The target was the flagellar protein FliJ from Phyllobacterium.

Target sequence: MAGTRASYRGLIRLQGLKKAKAEMRIATINADVLAIAQEDEALFKMQNDRFESGVNIVSSDIIIKRLEANRIKALGLTGQLAIERQELLKNSRTLDVLNDRLRAYENERQRQELAMEIDEHISQLLGKVAS

Starting nanobody, numbered sequentially along the chain: QVQLVESGGGLVQAGGSLRLSCAASGFTFSIYNMAWYRQAPGKEREWVAAIYVVDDEPRYADSVKGRFTISRDNAKNTVYLQMNSLKPEDTAVYYCNVWKSSGGGHSQDYWGQGTQVTVSA

All structures and binding effects described here were computed, and none was measured.

Round 1 tried Asp109Glu in the nanobody's CDR3, where the aspartate only grazed the target's Lys73. Next to the starting design, which served as the reference, the variant was predicted to bind worse. The longer glutamate packed against Lys73, so the contacts did not explain the loss.

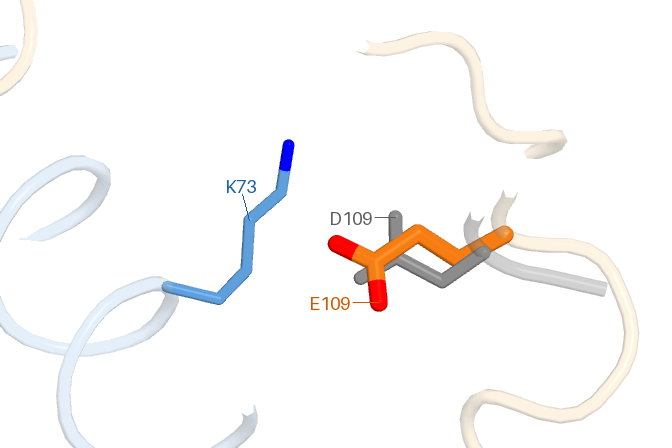
Asp109Glu beside the target's Lys73, with the old side chain gray, the new one orange and target residues blue. Each close-up shows one of several predicted models, with close polar atoms joined by dashes; the text counts only contacts that most of the models share.

Round 2 made Tyr52Ile in CDR2. The tyrosine lay against the target's Thr28 and Ile29 and hydrogen-bonded to its Gln80. The predicted interaction suffered badly, and no reliable binding arrangement emerged. Isoleucine has neither the broad ring nor the hydroxyl, and probably could not span these residues.

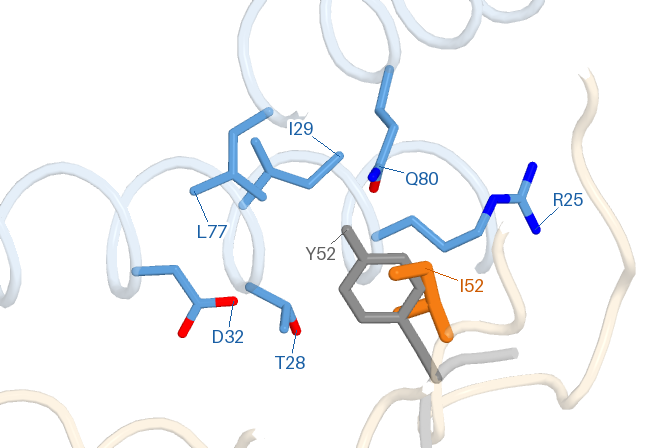
Tyr52Ile among the target's Thr28, Ile29 and Gln80.

Round 3 tested His106Lys, replacing a CDR3 histidine that rested on the target's Ile36. This binder was a much weaker predicted hit than the reference and could not be placed with confidence. One possible reason was the added positive charge near the target's Lys73.

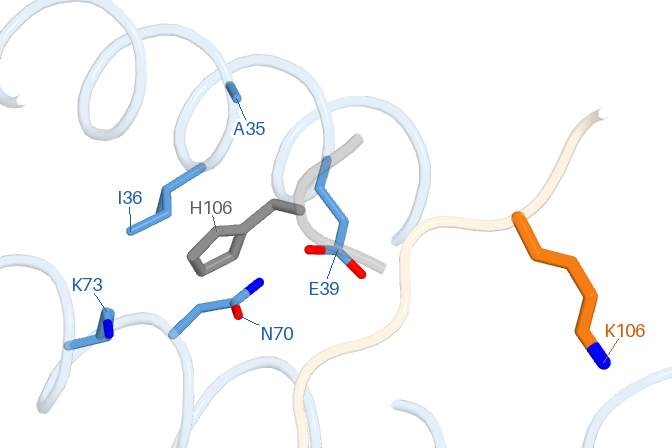
His106Lys near the target's Ile36, Glu39 and Lys73.

Round 4 introduced Trp99Asn in CDR3. The tryptophan donated a hydrogen bond to the target's Asp32 and packed against its Lys73. The computed verdict was strongly detrimental, with no dependable model of the complex. Asparagine can also donate hydrogen bonds, but likely lacked the reach and surface of the indole ring.

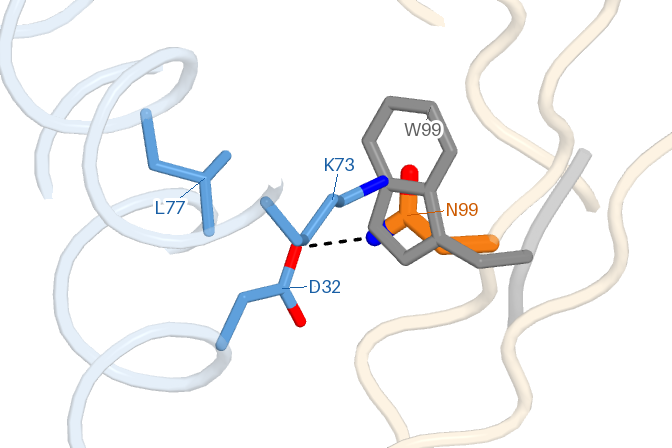
Trp99Asn with the target's Asp32, Lys73 and Leu77.

Round 5 combined Val54Ile/Arg59Lys in CDR2. The valine touched the target's Met24. The arginine packed against the target's Arg25 and Glu84, forming a salt bridge with the latter but sitting close to the former's positive charge. The pair was expected to strengthen binding, and the variant became the reference.

Ile54 still touched Met24. Lys59 bridged to both Glu84 and Glu87 on the target and stopped packing against Arg25, though it stayed nearby. The nanobody also shifted, bringing its framework Tyr37 onto the target's Ile72 and its Asp109 into a salt bridge with the target's Arg66. A fuller hydrophobic fit and less crowding of like charges were both plausible, but neither change could be credited alone.

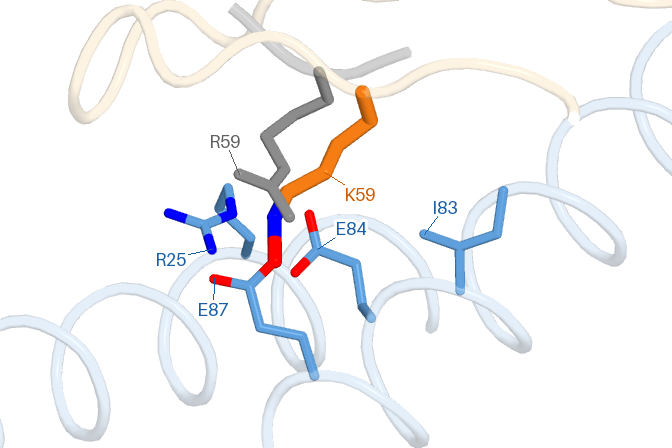
Arg59Lys among the target's Arg25, Glu84 and Glu87.

Round 6 tried His106Ser, with the histidine now lying against the target's Glu39. Compared with the reference, the variant was predicted to bind about equally well, and it was not kept. Serine made no lasting contact. The histidine's packing thus seemed dispensable, suggesting that the earlier trouble came from lysine's charge or length.

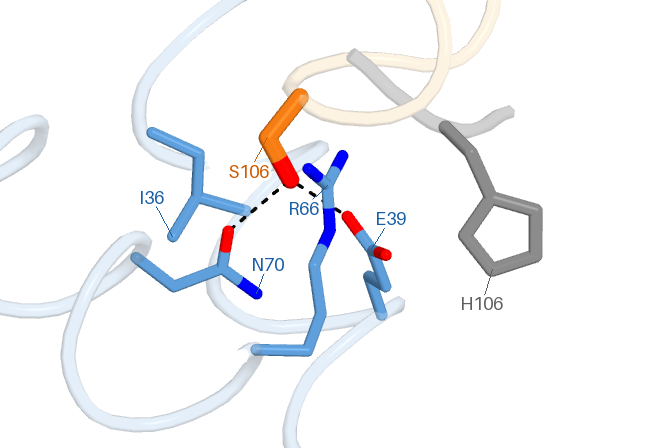
His106Ser near the target's Ile36, Glu39 and Arg66.

Round 7 made Ser101His in CDR3, where the serine hydrogen-bonded to the target's Asp32. The modelled interaction suffered. Histidine kept that bond and added packing against the target's Ala31, so the contacts gave no clear reason. The larger ring may have fitted awkwardly so close to the helix.

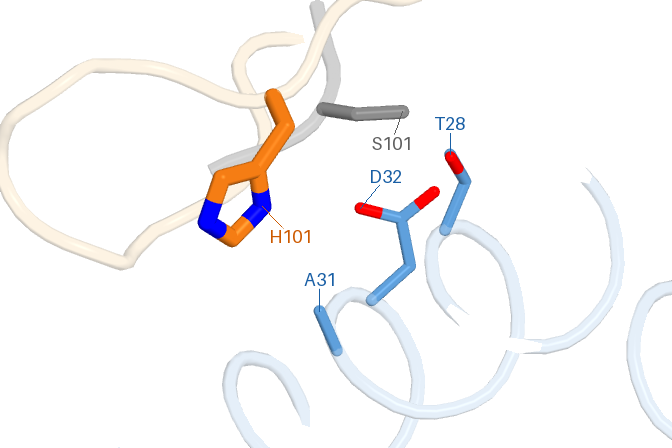
Ser101His beside the target's Ala31 and Asp32.

Round 8 tested Asn33Ala in CDR1, at a residue that just brushed the target's Asp32. The result was a far weaker predicted hit, with no convincing placement on the target. So light a contact hardly explained this. The asparagine may instead have supported neighboring binder side chains or the shape of the loops.

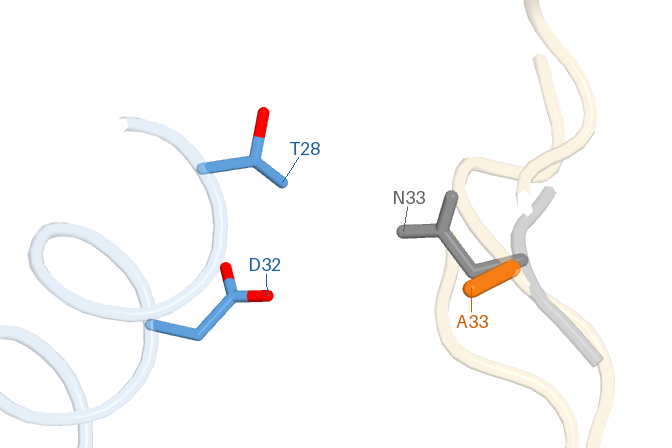
Asn33Ala near the target's Thr28 and Asp32.

Round 9 introduced Gly105Ser in CDR3, where the glycine skimmed the target's Ala35 and Gln38. The change was computed to be of little consequence, and the reference stayed. Serine found no stable partner, as might be expected of a small residue at the rim of the interface.

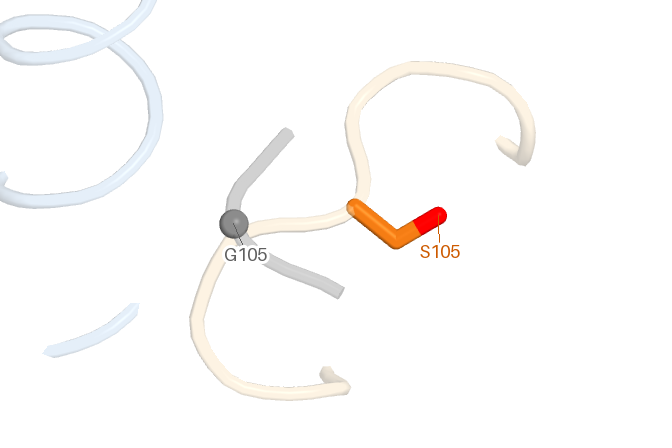
Gly105Ser, with no target residue close enough to be drawn.

Round 10 paired Asn97Gly/Gly105Phe in CDR3. The asparagine packed against and hydrogen-bonded to the target's Lys73, while the glycine had only its faint contacts with the target's Ala35 and Gln38. Together the changes were expected to weaken binding sharply, and no trustworthy complex was found. Losing the lysine's partner or forcing a bulky ring into the loop could each have been responsible.

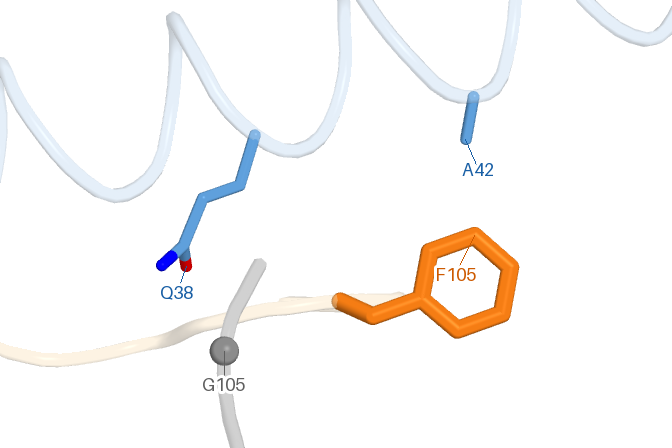
Gly105Phe near the target's Gln38 and Ala42.

Round 11 tried Ser107Asn in CDR3, where the serine lightly touched the target's Ala35, Glu39 and Arg66. The variant was predicted to bind about as well as the reference and was not carried forward. Asparagine only grazed Arg66, and the binder's Asp109 gained packing against the target's Lys73. This position too appeared peripheral.

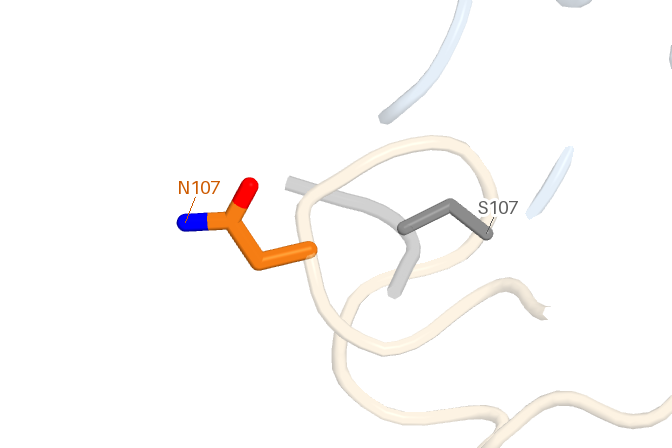
Ser107Asn, with no target residue near enough to appear.

Round 12 made Tyr52Asn. In this reference the tyrosine covered the target's Arg25, Thr28 and Ile29 and still hydrogen-bonded to its Gln80. The predicted interaction suffered heavily, leaving the nanobody's position uncertain. Neither a small polar residue nor the earlier hydrophobic one could stand in, suggesting that the site needed tyrosine's combination of a ring and a polar tip.

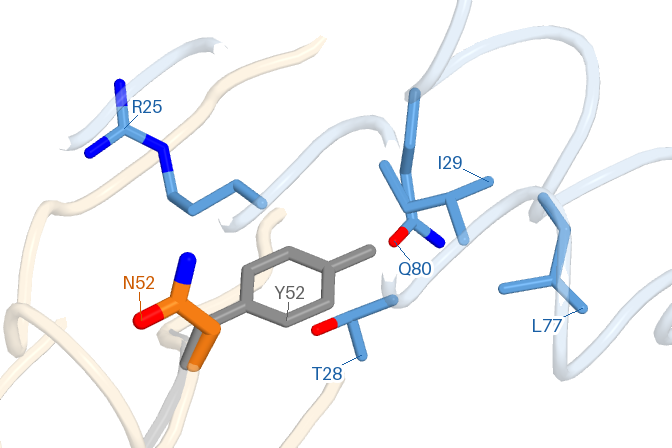
Tyr52Asn among the target's Arg25, Thr28, Ile29 and Gln80.

Round 13 tested Asn33Ser, again replacing the residue that brushed the target's Asp32. This was a weaker predicted hit than the reference. Serine held no persistent contact. Elsewhere, the binder's His106 gained packing on the target's Ala35 and Ile36, but its Asp55 left the target's Lys21 and its Asp109 lost the salt bridge to the target's Arg66. These scattered effects suggested that Asn33 helped seat the nanobody, a role that polar serine may have filled better than alanine.

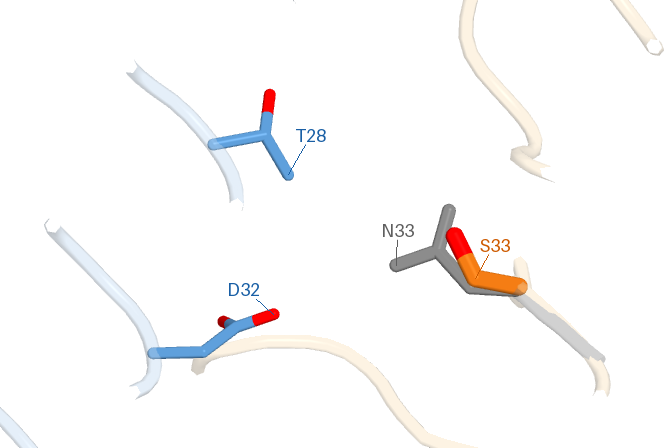
Asn33Ser near the target's Thr28 and Asp32.

Round 14 introduced Lys59Asn. The lysine formed salt bridges with the target's Glu84 and Glu87 but remained near its Arg25. The computed verdict was beneficial, and this variant became the reference.

Asparagine hydrogen-bonded to the target's Glu84 and to the backbone of its Gln80, and packed against its Ile83 and Glu84. The binder's Asp55 lost its packing on the target's Lys21. A short, neutral amide apparently gained more from fitting closely and removing the repulsion from Arg25 than it gave up in salt bridges.

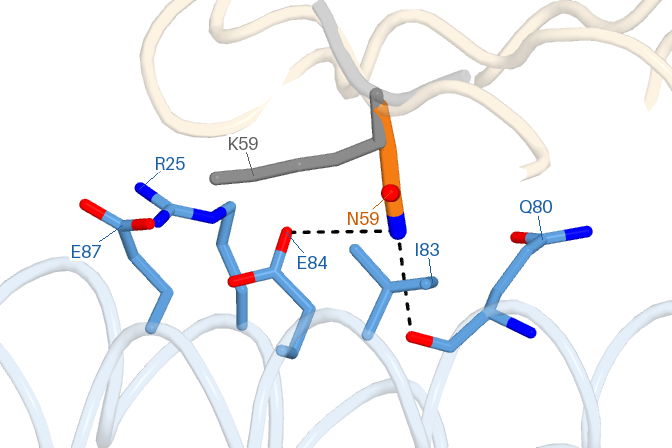
Lys59Asn among the target's Arg25, Gln80, Ile83, Glu84 and Glu87.

Round 15 combined Ile54Thr/Ser102Ile. The isoleucine rested on the target's Met24, and the CDR3 serine barely reached its Ala31 and Asp32. The pair was expected to weaken binding greatly and gave no credible bound structure. Threonine may have suited methionine poorly, or the new isoleucine may have crowded the loop near Asp32. The round could not separate the two.

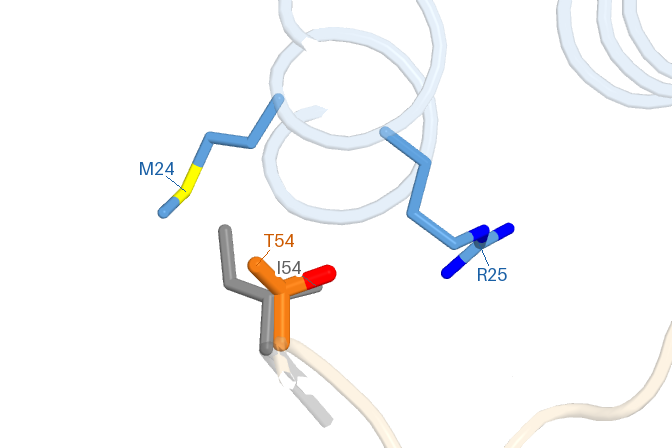
Ile54Thr beside the target's Met24 and Arg25.

Round 16 paired Asn59Arg/Ser102Gly. The asparagine had its close contacts with the target's Gln80, Ile83 and Glu84, and the serine grazed the target's Ala31 and Asp32. Against the reference, the variant was predicted to bind far worse.

Arginine made a salt bridge with Glu84 but lost the Gln80 and Ile83 contacts and put positive charge back beside the target's Arg25. The binder's Tyr52 and Glu57 both stopped packing on Arg25, while Gly102 only skimmed Asp32. This fitted the earlier trend at position 59, although a loop loosened by glycine could also have contributed.

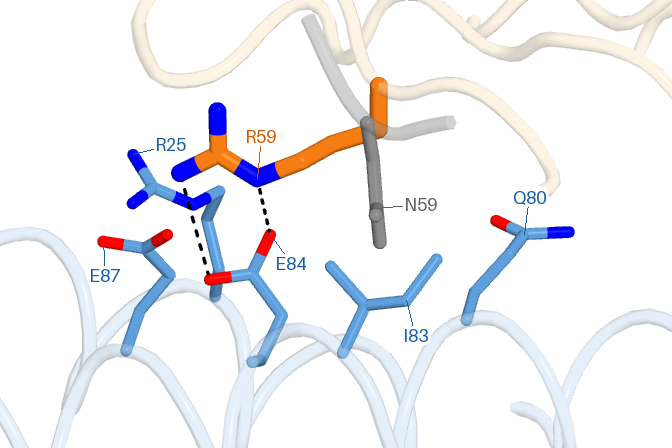
Asn59Arg among the target's Arg25, Gln80, Ile83 and Glu84.

The best design overall came from round 14 and differed from the start by Val54Ile/Arg59Asn. It was predicted to bind far better than the starting nanobody, with moderate confidence in the modelled interface.

Final sequence: QVQLVESGGGLVQAGGSLRLSCAASGFTFSIYNMAWYRQAPGKEREWVAAIYVIDDEPNYADSVKGRFTISRDNAKNTVYLQMNSLKPEDTAVYYCNVWKSSGGGHSQDYWGQGTQVTVSA

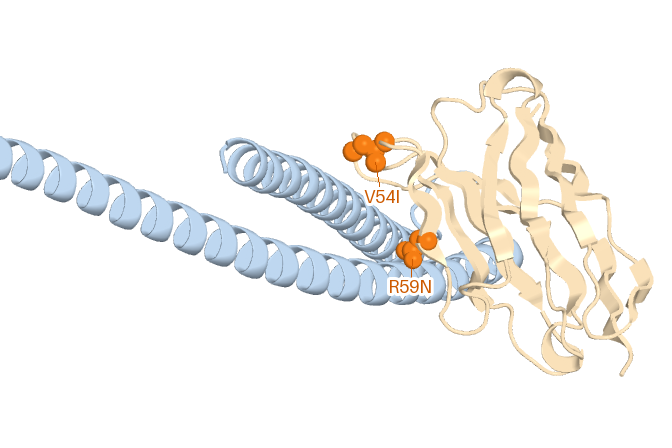
The final complex, with the target pale blue, the binder pale orange and the side chains changed by Val54Ile/Arg59Asn as orange spheres.

On this helical target, the predictions favored two large aromatic anchors in the binder: Tyr52, reaching the target's Arg25, Ile29 and Gln80, and Trp99, reaching its Asp32, Lys73 and Leu77. They also favored a short neutral amide at binder position 59, a small hydrogen-bond donor at 101 and asparagine at 33. Hydrophobic Ile54 on the target's Met24 and polar Asn97 on its Lys73 belonged to the preferred design, though neither was tested alone.

The binder's Glu44, Asp55 and Asp109 paired with the target's Arg71, Arg25 and Arg66, respectively, while its framework Tyr37, Arg45 and Trp47 covered the target from Ile72 to Ile83. Of these binder residues only Asp109 was varied, and it was preferred to glutamate. Binder positions 105 to 107 tolerated small polar replacements without gain. The predictions argued against shrinking either aromatic anchor or Asn33, enlarging Ser101, and placing a long, positively charged side chain at 59 or 106.